# A nanobody against a Lactococcus DUF2513 protein

The nanobody studied here covers a patch of the Lactococcus DUF2513 domain-containing protein made of helices, a short loop and a little of a strand. The helices present charges of both signs, while the loop offers leucine side chains and accessible backbone. All structures and outcomes here are computed, and none has been checked by experiment.

Target sequence: MSDMKLNHDCVRDFLLDIEENQKLGYAYGSEDIGRHLLQYTDEEIIYSIQQLSQANLINATAIYSMDLIGSYVISGITWDGNKFLDGVRDQDKWSKIKDVTKSGSMFALKATVTAMISHSF

Starting binder sequence: QLQLVESGGGLVQAGGSLRLSCTASGSTYSMGWFRQGPGKEREFVASISRNGGTTYYVDSVKGRFTISRDNAKNTLYLQMNSLKSEDTAVYYCAAVSYSGSRREYHWGKGTRVTVSS

Here is the predicted structure of the unmutated complex.
Amino acid sequence: MSDMKLNHDCVRDFLLDIEENQKLGYAYGSEDIGRHLLQYTDEEIIYSIQQLSQANLINATAIYSMDLIGSYVISGITWDGNKFLDGVRDQDKWSKIKDVTKSGSMFALKATVTAMISHSF
Amino acid sequence: QLQLVESGGGLVQAGGSLRLSCTASGSTYSMGWFRQGPGKEREFVASISRNGGTTYYVDSVKGRFTISRDNAKNTLYLQMNSLKSEDTAVYYCAAVSYSGSRREYHWGKGTRVTVSS
């Protein structure tokens, strides 16, 4: 199997989708997101969830099917996740963030956004 | 069973405009357009949320194409302006559903758009 690569646009659009569509107190599934984000594959969506959860930007619980992760339930965006989202919301800033982020890792993306938020005043 | 029927394709000169329509047999969540050019893989073009409030576009069509929907008619539209030869493709209406954890695209039969120079 090839290594998965993070789709940065999928990460951003995923967070925007949660913000727009999740109702407080209601479960929000990776299937709901998949029905909304037609442009991304299931693999891109699932990988984005995994990376966002590991980076503590969302709270997500895996649902297993036949010993493999079949889907996720998203309980929400974390406090750090909302700060991240505010940093990437503007399309012009997002384009710059993607240009200066040299690694495809979620760690590099998060670090870039954090640095840009700290220097934007 | 969700059925999607496209119309509005045809032959158009470069720089021209065309409007595609897609009628769904019932209500859907987000809907979108994909296209497949000669010898190419099917690619995403545009999508729109159920309520019409959120849209997405592939970069190559931003500013030229506009997606919209009329939920009273279960109809999705794609207004294509400033057409280029690279827009030549079969355009497919799409929606996504899930059976358990399995993501399934629902496709129309497609409508052909040919852009001549």
């Amino acid at each position: 199997m090839s290594d998965m690569k993070l789709n940065h646009d999928c990460v951003r659009d995923f967070l925007l989708d949660i913000e727009e569509n999740q109702k407080l107190g209601y479960a929000y599934g990776s299937e709901d997101i998949g029905r909304h984000l037609l442009q991304y594959t299931d693999e891109e969506i699932i990988y984005s969830i995994q990376q966002l959860s590991q980076a503590n930007l969302i709270n997500a619980t895996a649902i297993y099917s036949m010993d493999l992760i079949g889907s996720y339930v998203i309980s929400g965006i974390t406090w750090d996740g909302n700060k991240f989202l505010d940093g990437v919301r503007d399309q012009d800033k997002w384009s710059k963030i993607k240009d200066v982020t040299k690694s495809g890792s979620m760690f590099a993306l998060k670090a870039t956004v954090t640095a840009m938020i700290s220097h934007s005043f | 069973q969700l059925q999607l029927v496209e119309s509005g394709g045809g032959l158009v000169q470069a720089g021209g405009s065309l409007r595609l329509s897609c009628t769904a047999s019932g209500s859907t969540y987000s809907m979108g357009w994909f296209r497949q050019g000669p010898g190419k893989e099917r690619e995403f073009v545009a999508s729109i949320s159920r309520n019409g409030g959120t849209t997405y576009y592939v970069d190559s069509v931003k500013g030229r194409f506009t997606i919209s929907r009329d939920n009273a008619k279960n109809t999705l539209y794609l207004q294509m302006n400033s057409l280029k030869s690279e827009d030549t493709a079969v355009y497919y209406c799409a929606a996504v559903s899930y059976s358990g954890s399995r993501r399934e695209y629902h496709w129309g039969k497609g409508t052909r758009v040919t852009v001549s120079s």

Numbering is sequential along each chain and follows no antibody scheme. The target's Glu31, Gly34, Arg35 and His36 lead through a helix into the loop from Leu37 to Thr41, which is followed by helical Asp42. Its Asp13, in a helix, and Gly70, in a strand, extend the patch. Each candidate is made from, and compared with, the reference: the best design so far, initially the starting binder.

## Candidate 1

The combination p.Tyr29Glu + p.Ser30Trp + p.Tyr56Asn, compared with the reference, is predicted to reduce affinity sharply. In the reference, binder Tyr29 rests against target Arg35, binder Ser30 against target His36, and binder Tyr56 across target Asp13, Leu37 and Gln39. The candidate cannot be placed reliably. Tryptophan may crowd a site that fits serine, and asparagine covers less surface than tyrosine, but the effects cannot be separated.

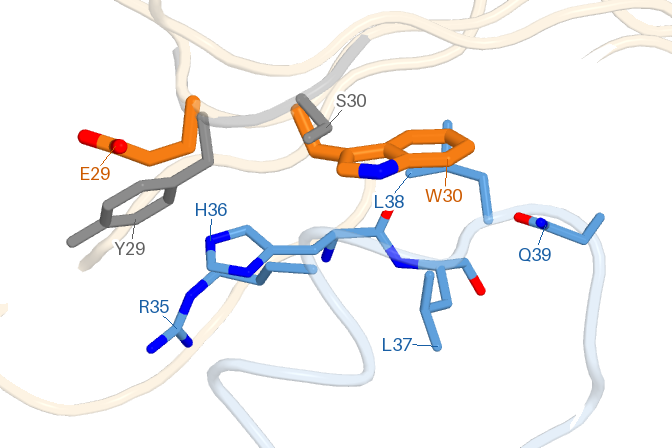
Replacements p.Ser30Trp + p.Tyr29Glu are laid onto the reference pose, with old side chains gray, new ones orange, and target Arg35 through Gln39 blue. Each close-up shows one of several predicted models, with close polar atoms joined by dashes; only those that persist from model to model count as bonds in the text.

## Candidate 2

With p.Ser30His + p.Arg103Gln + p.Tyr105Trp, the nanobody is likely a far poorer binder than the reference. Binder Arg103 normally forms a salt bridge with target Asp42 and hydrogen bonds to the backbone of target Gly34, Leu37 and Tyr40. Glutamine, shorter and neutral, is unlikely to reproduce this network. The other replacements enlarge side chains that meet target His36 and Leu38, and no dependable pose emerges.

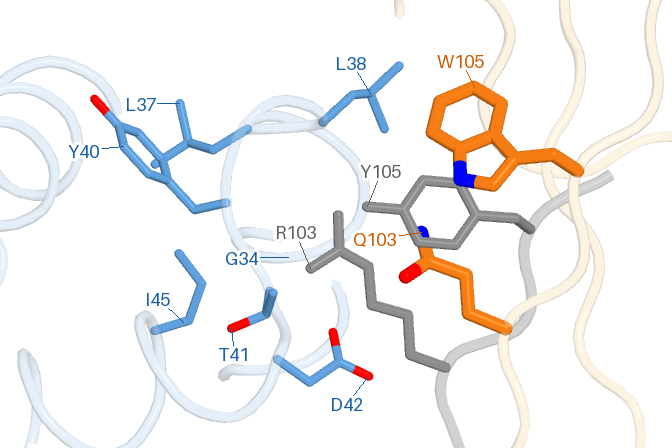
Replacements p.Arg103Gln + p.Tyr105Trp appear with target Gly34, Leu37, Leu38, Tyr40 and Asp42.

## Candidate 3

The predicted consequence of p.Ser30Phe + p.Val96Leu + p.Ser101Phe is greatly weakened binding. In the reference, binder Ser30 touches target His36, binder Val96 meets target Arg35 and Leu38, and binder Ser101 lies against target Gly70. Every replacement adds bulk where the surfaces already meet. Crowding is thus plausible, although the candidate's placement is too uncertain to show it.

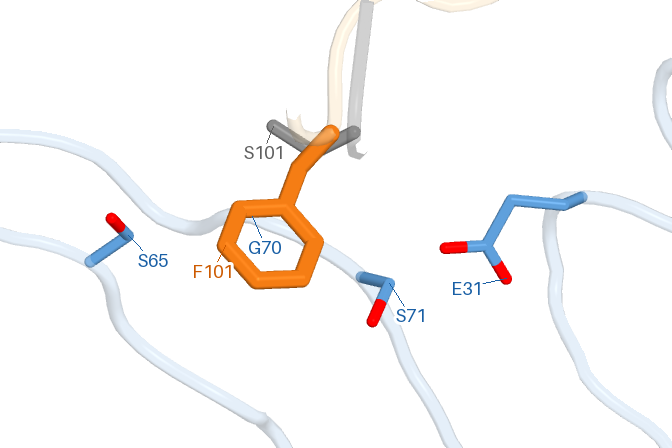
Replacement p.Ser101Phe is shown with target Glu31, Ser65, Gly70 and Ser71.

## Candidate 4

Relative to the reference, p.Tyr56Arg + p.Ser97Tyr + p.Arg103Thr is predicted to lower affinity substantially. Binder Ser97 only grazes target Arg35, but binder Tyr56 and Arg103 both engage the target loop. Threonine at 103 cannot make the salt bridge to target Asp42, and arginine at 56 trades a flat ring for a flexible chain. Either could explain why no convincing complex is found.

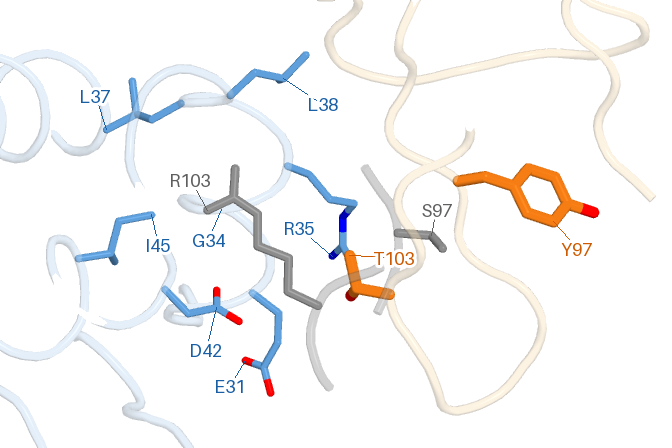
Replacements p.Arg103Thr + p.Ser97Tyr are overlaid on the reference pose beside target Gly34, Arg35 and Asp42.

## Candidate 5

Putting p.Tyr56Asn + p.Tyr105Met into the nanobody likely makes it a much poorer binder than the reference. The binder gives up the ring lying on target Asp13, Leu37 and Gln39, along with the tyrosine that hydrogen bonds to the backbone of target Leu38. The pose becomes uncertain even with binder Arg103 retained, which suggests that the arginine needs support.

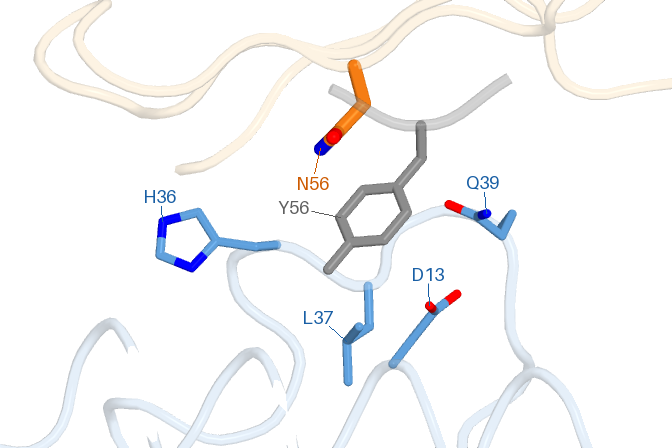
Replacement p.Tyr56Asn is drawn with target Asp13, His36, Leu37 and Gln39.

## Candidate 6

The expected consequence of p.Ser30Gly + p.Ser97Lys + p.Tyr98Thr is weakened binding. In the reference, binder Tyr98 lies along target Glu31, Gly34 and Arg35 and hydrogen bonds to target Asp42. A glycine in a helix leaves a shallow hollow that a ring can cover better than threonine can. Binder Lys97 may also repel target Arg35, but there is no trustworthy pose to confirm either idea.

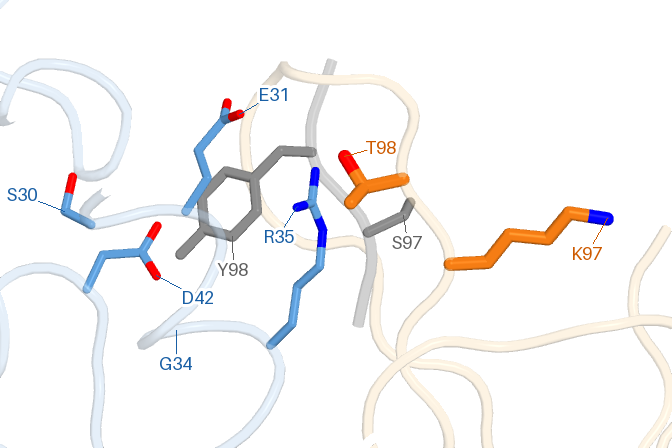
Replacements p.Tyr98Thr + p.Ser97Lys appear beside target Glu31, Gly34, Arg35 and Asp42.

## Candidate 7

The pair p.Val96Ala + p.Tyr105Phe, compared with the reference, is predicted to enhance affinity. Where binder Val96 presses on target Arg35 and Leu38, alanine only brushes them and target Gly34. Binder position 105 exchanges its hydrogen bond to the backbone of target Leu38 for packing against that residue, a natural pairing of phenylalanine and leucine. Binder Tyr98 also loses its hydrogen bond to target Asp42.

A better nonpolar fit around the leucine may outweigh the lost bonds, though neither replacement can be credited alone. Both are carried forward in the new reference.

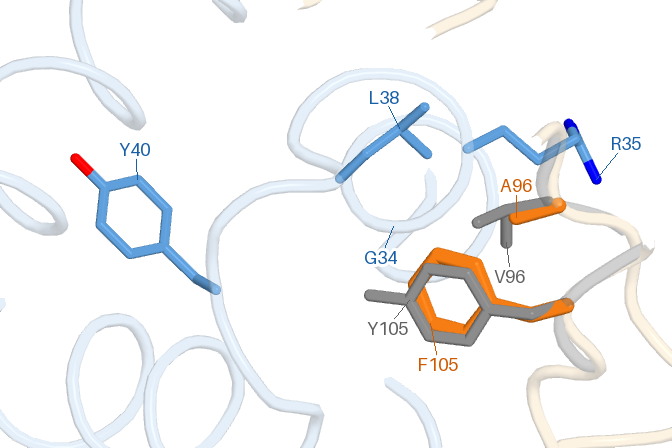
Replacements p.Val96Ala + p.Tyr105Phe are shown with target Gly34, Arg35, Leu38 and Tyr40.

## Candidate 8

With p.Tyr98Thr + p.Ser101Thr, the nanobody is likely a far poorer binder than the reference. The pose shifts, and binder Thr98 merely skims target Ser30, Glu31 and Gly34. Binder Thr101 gains contact with target Leu68 and a hydrogen bond between its backbone and that of target Gly70. Meanwhile, hydrogen bonds disappear between binder Thr54 and target Glu20, and between binder Arg103 and target Gly34. The new contacts apparently cannot repay a looser hold on the helices.

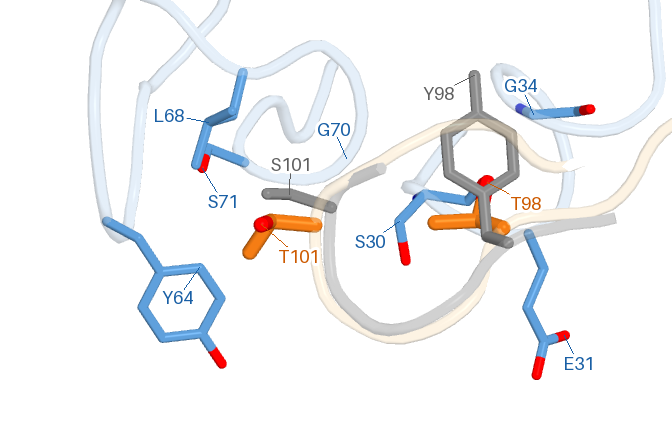
Replacements p.Tyr98Thr + p.Ser101Thr are drawn with target Glu31, Gly34, Leu68 and Gly70.

## Candidate 9

The computed consequence of p.Arg103Ala + p.Phe105Ile is severely weakened binding. Alanine has neither the charge to pair with target Asp42 nor side-chain donors for the target backbone. Isoleucine keeps position 105 nonpolar but offers target Leu38 a branched shape in place of a ring. The binder finds no reliable placement.

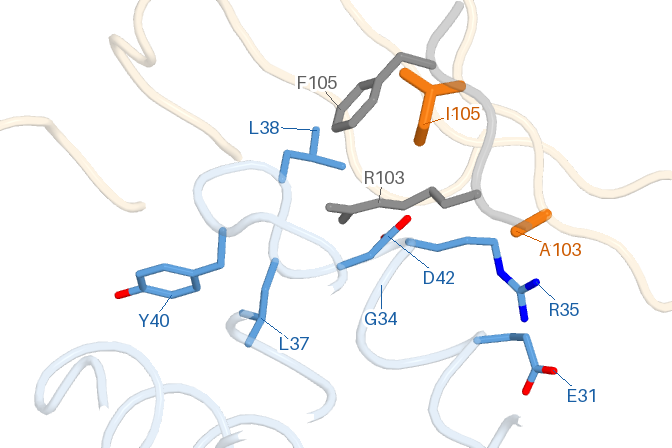
Replacements p.Arg103Ala + p.Phe105Ile are laid onto the reference pose near target Gly34, Leu38, Tyr40 and Asp42.

## Candidate 10

Against the reference, p.Gly53Ala + p.Tyr56Thr + p.Arg103Tyr is predicted to reduce affinity greatly. The binder adopts a different pose, with its Thr56 on target Gly104 and Ser105 and its Tyr103 on target Lys110. Binder position 53 makes no consistent contact before or after. The relocation probably reflects the loss of side chains that hold the original site, so new contacts need not mean progress.

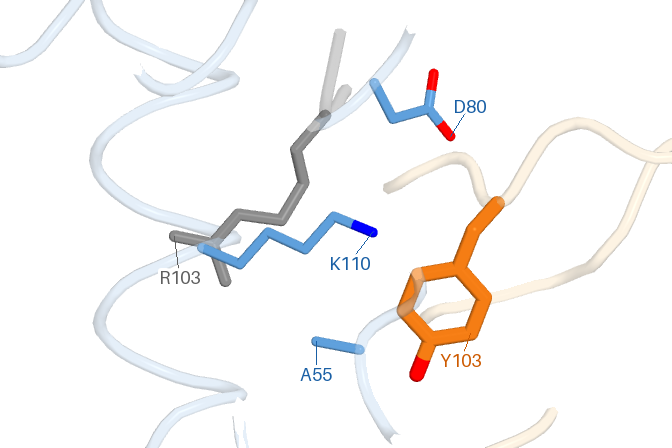
Replacement p.Arg103Tyr appears with target Ala55, Asp80 and Lys110, with the reference binder laid onto the candidate's pose.

## Candidate 11

Introducing p.Tyr56Ile + p.Ser97Asp + p.Tyr98Phe likely gives a poorer binder than the reference. Binder Asp97 gains a salt bridge to target Arg35, while binder Phe98 stays on target Glu31 and Gly34 and trades target Arg35 for Ile69. Binder Ser101 adds contact with target Leu68 and a backbone hydrogen bond to target Gly70. Binder Ile56, however, reaches only target Gln39, leaving Asp13 and Leu37. That lost coverage may outweigh the gains, although it is not tested alone.

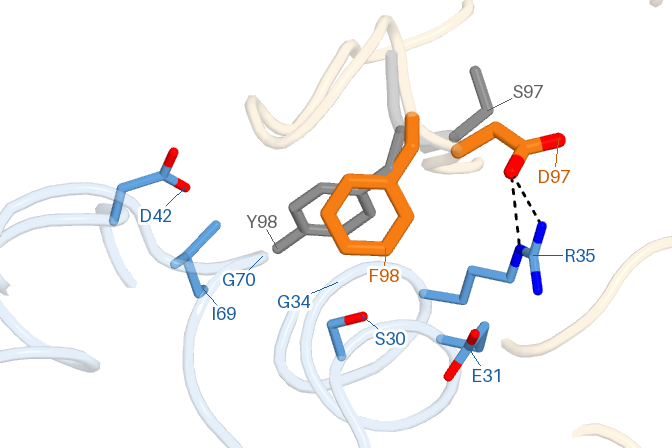
Replacements p.Tyr98Phe + p.Ser97Asp are shown with target Glu31, Gly34, Arg35 and Ile69.

## Candidate 12

The modelled consequence of p.Ala96Asp + p.Ser101Arg is much weaker binding. Binder Ala96 sits lightly against target Gly34, Arg35 and Leu38. Despite the nearby arginine, an aspartate here may pay heavily for shedding water beside the leucine. Binder Arg101 may also be too large for the space by target Gly70. The candidate's pose is too doubtful to settle the matter.

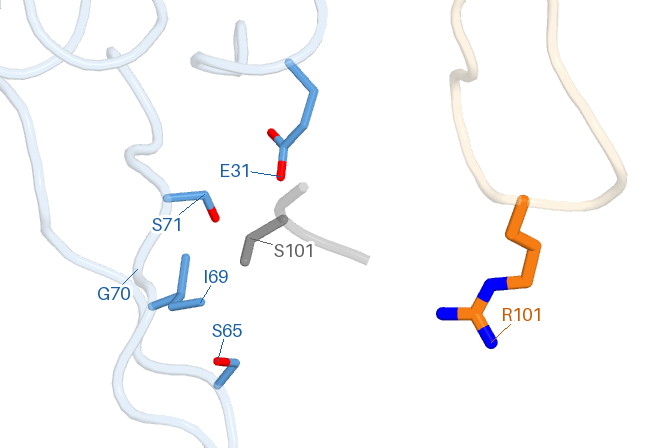
Replacement p.Ser101Arg is overlaid on the reference pose near target Glu31, Ile69 and Gly70.

## Candidate 13

The pair p.Tyr98Val + p.Arg103Gly, compared with the reference, is predicted to cut affinity sharply. It removes both the binder's ring over target Glu31, Gly34 and Arg35 and its polar network with the target loop and Asp42. Neither small residue offers an obvious substitute, and no credible complex results.

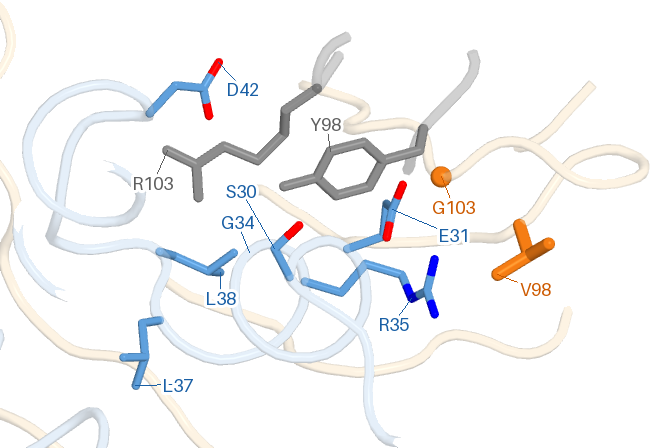
Replacements p.Arg103Gly + p.Tyr98Val are laid onto the reference pose with target Glu31, Gly34, Leu37 and Asp42.

## Candidate 14

With p.Tyr29Glu + p.Tyr98Ser, the nanobody is likely a much poorer binder than the reference. Both binder tyrosines lean on target Arg35 in the reference, and without them the placement is unreliable. Glutamate could in principle pair with that arginine, but any benefit may be swamped by losing the ring at 98.

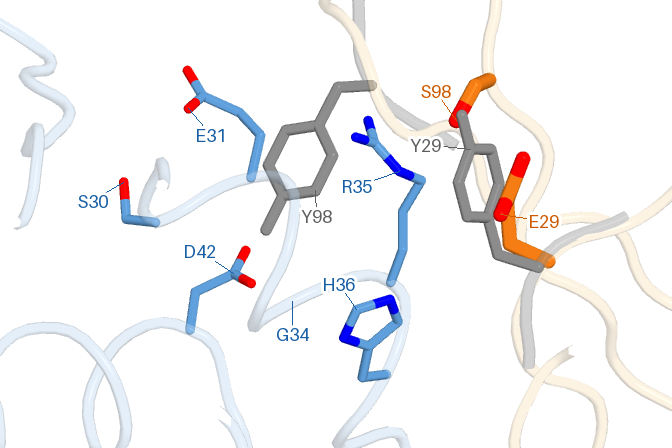
Replacements p.Tyr98Ser + p.Tyr29Glu are overlaid on the reference pose beside target Glu31, Gly34, Arg35 and His36.

## Candidate 15

The predicted consequence of p.Tyr56His + p.Phe105Ile is greatly weakened binding. Histidine offers target Asp13, Leu37 and Gln39 a smaller, more polar ring, and isoleucine removes the aromatic face from target Leu38. The pose is unresolved, but the result suggests that shape matters at one or both positions, beyond simply being aromatic or nonpolar.

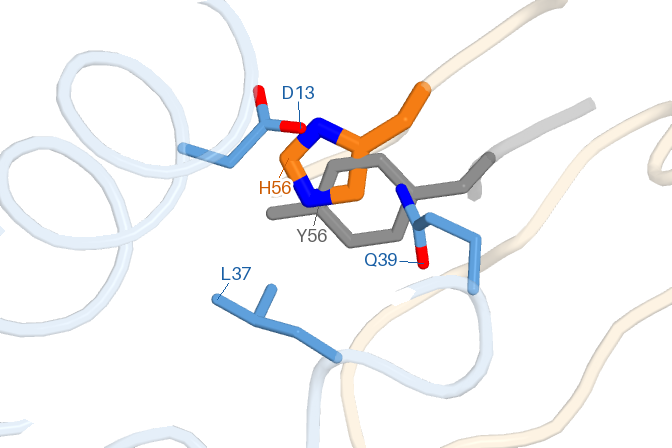
Replacement p.Tyr56His is drawn with target Asp13, Leu37 and Gln39.

## Candidate 16

Relative to the reference, p.Tyr29Asp + p.Gly53Arg + p.Ser101Gly is predicted to enhance affinity. Binder Asp29 keeps the tyrosine's contact with target Arg35, adds a salt bridge to it and hydrogen bonds to target His36. Binder Arg53 just reaches target Glu20, where glycine makes no consistent contact, though binder Thr54 loses its hydrogen bond to that glutamate. Binder Gly101 eases off target Gly70, only grazing it and target Glu31.

Charge pairing at position 29 is the most visible explanation, but the other replacements may contribute. All three are carried forward in the new reference.

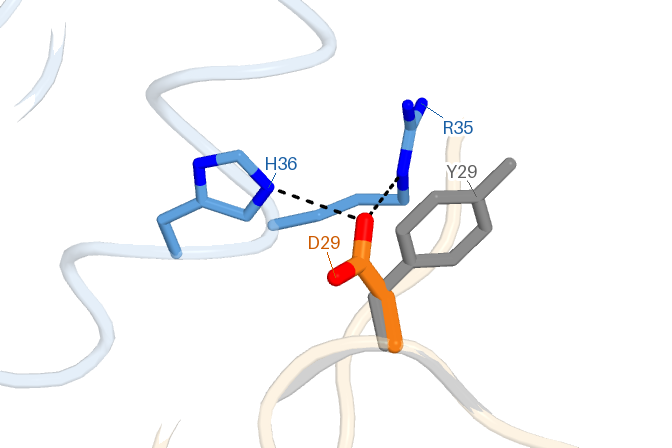
Replacement p.Tyr29Asp is shown with target Arg35 and His36.

## Candidate 17

Placing p.Ser47Thr + p.Tyr98Asp in the nanobody likely makes it a far poorer binder than the reference. Binder Ser47 lightly touches target His36, Leu38 and Gln39, and threonine adds a methyl group there. Aspartate at 98 is the more drastic change, removing the ring and bringing negative charge toward target Glu31 and Asp42. Lost packing and repulsion are both plausible, though no dependable pose shows them.

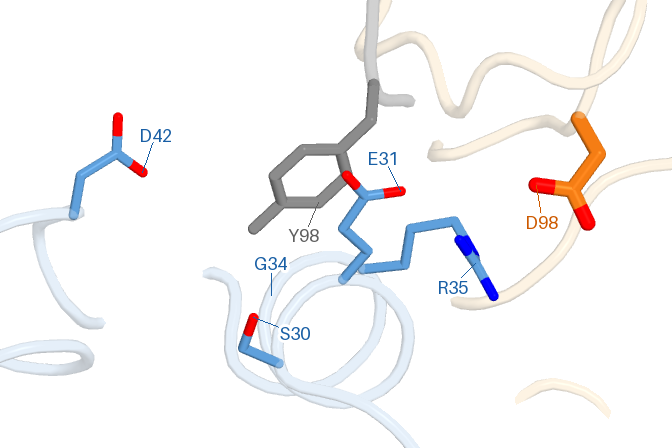
Replacement p.Tyr98Asp is laid onto the reference pose with target Glu31, Gly34, Arg35 and Asp42.

## The resulting design

The best design overall is candidate 16, which carries p.Tyr29Asp + p.Gly53Arg + p.Val96Ala + p.Ser101Gly + p.Tyr105Phe. It is predicted to bind far better than the starting nanobody, and its interface is modelled with confidence.

Final binder sequence: QLQLVESGGGLVQAGGSLRLSCTASGSTDSMGWFRQGPGKEREFVASISRNGRTTYYVDSVKGRFTISRDNAKNTLYLQMNSLKSEDTAVYYCAAASYSGGRREFHWGKGTRVTVSS

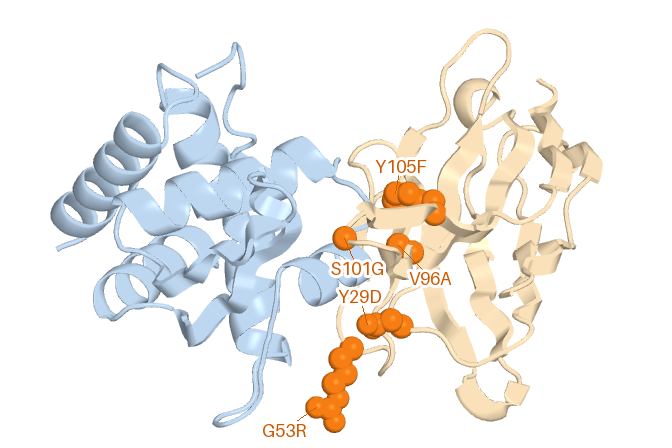
The whole final complex shows the target in pale blue and the binder in pale orange, with side chains that differ from the start as orange spheres.

## What this target wants from a binder

The predictions favor an arginine at binder position 103, long enough to join target Asp42 to the backbone of target Gly34, Leu37 and Tyr40. Around it they favor aromatic surfaces: binder Tyr98 on target Glu31, Gly34 and Arg35, binder Tyr56 across target Asp13, Leu37 and Gln39, and binder Phe105 on target Leu38. Binder Phe34 and Phe44, never varied, complete the packing around target Leu38 and Gln39.

They also favor aspartate at binder position 29, facing target Arg35 and His36, and small residues in the binder's close spots: serine at 30, alanine at 96 and glycine at 101. The value of binder Arg53 is unclear.

The changes to avoid, by these predictions, are replacing binder Arg103, removing the rings at 56, 98 or 105, and adding bulk at 30, 96 or 101. Because every candidate combines replacements, each of these preferences is an inference from groups of changes.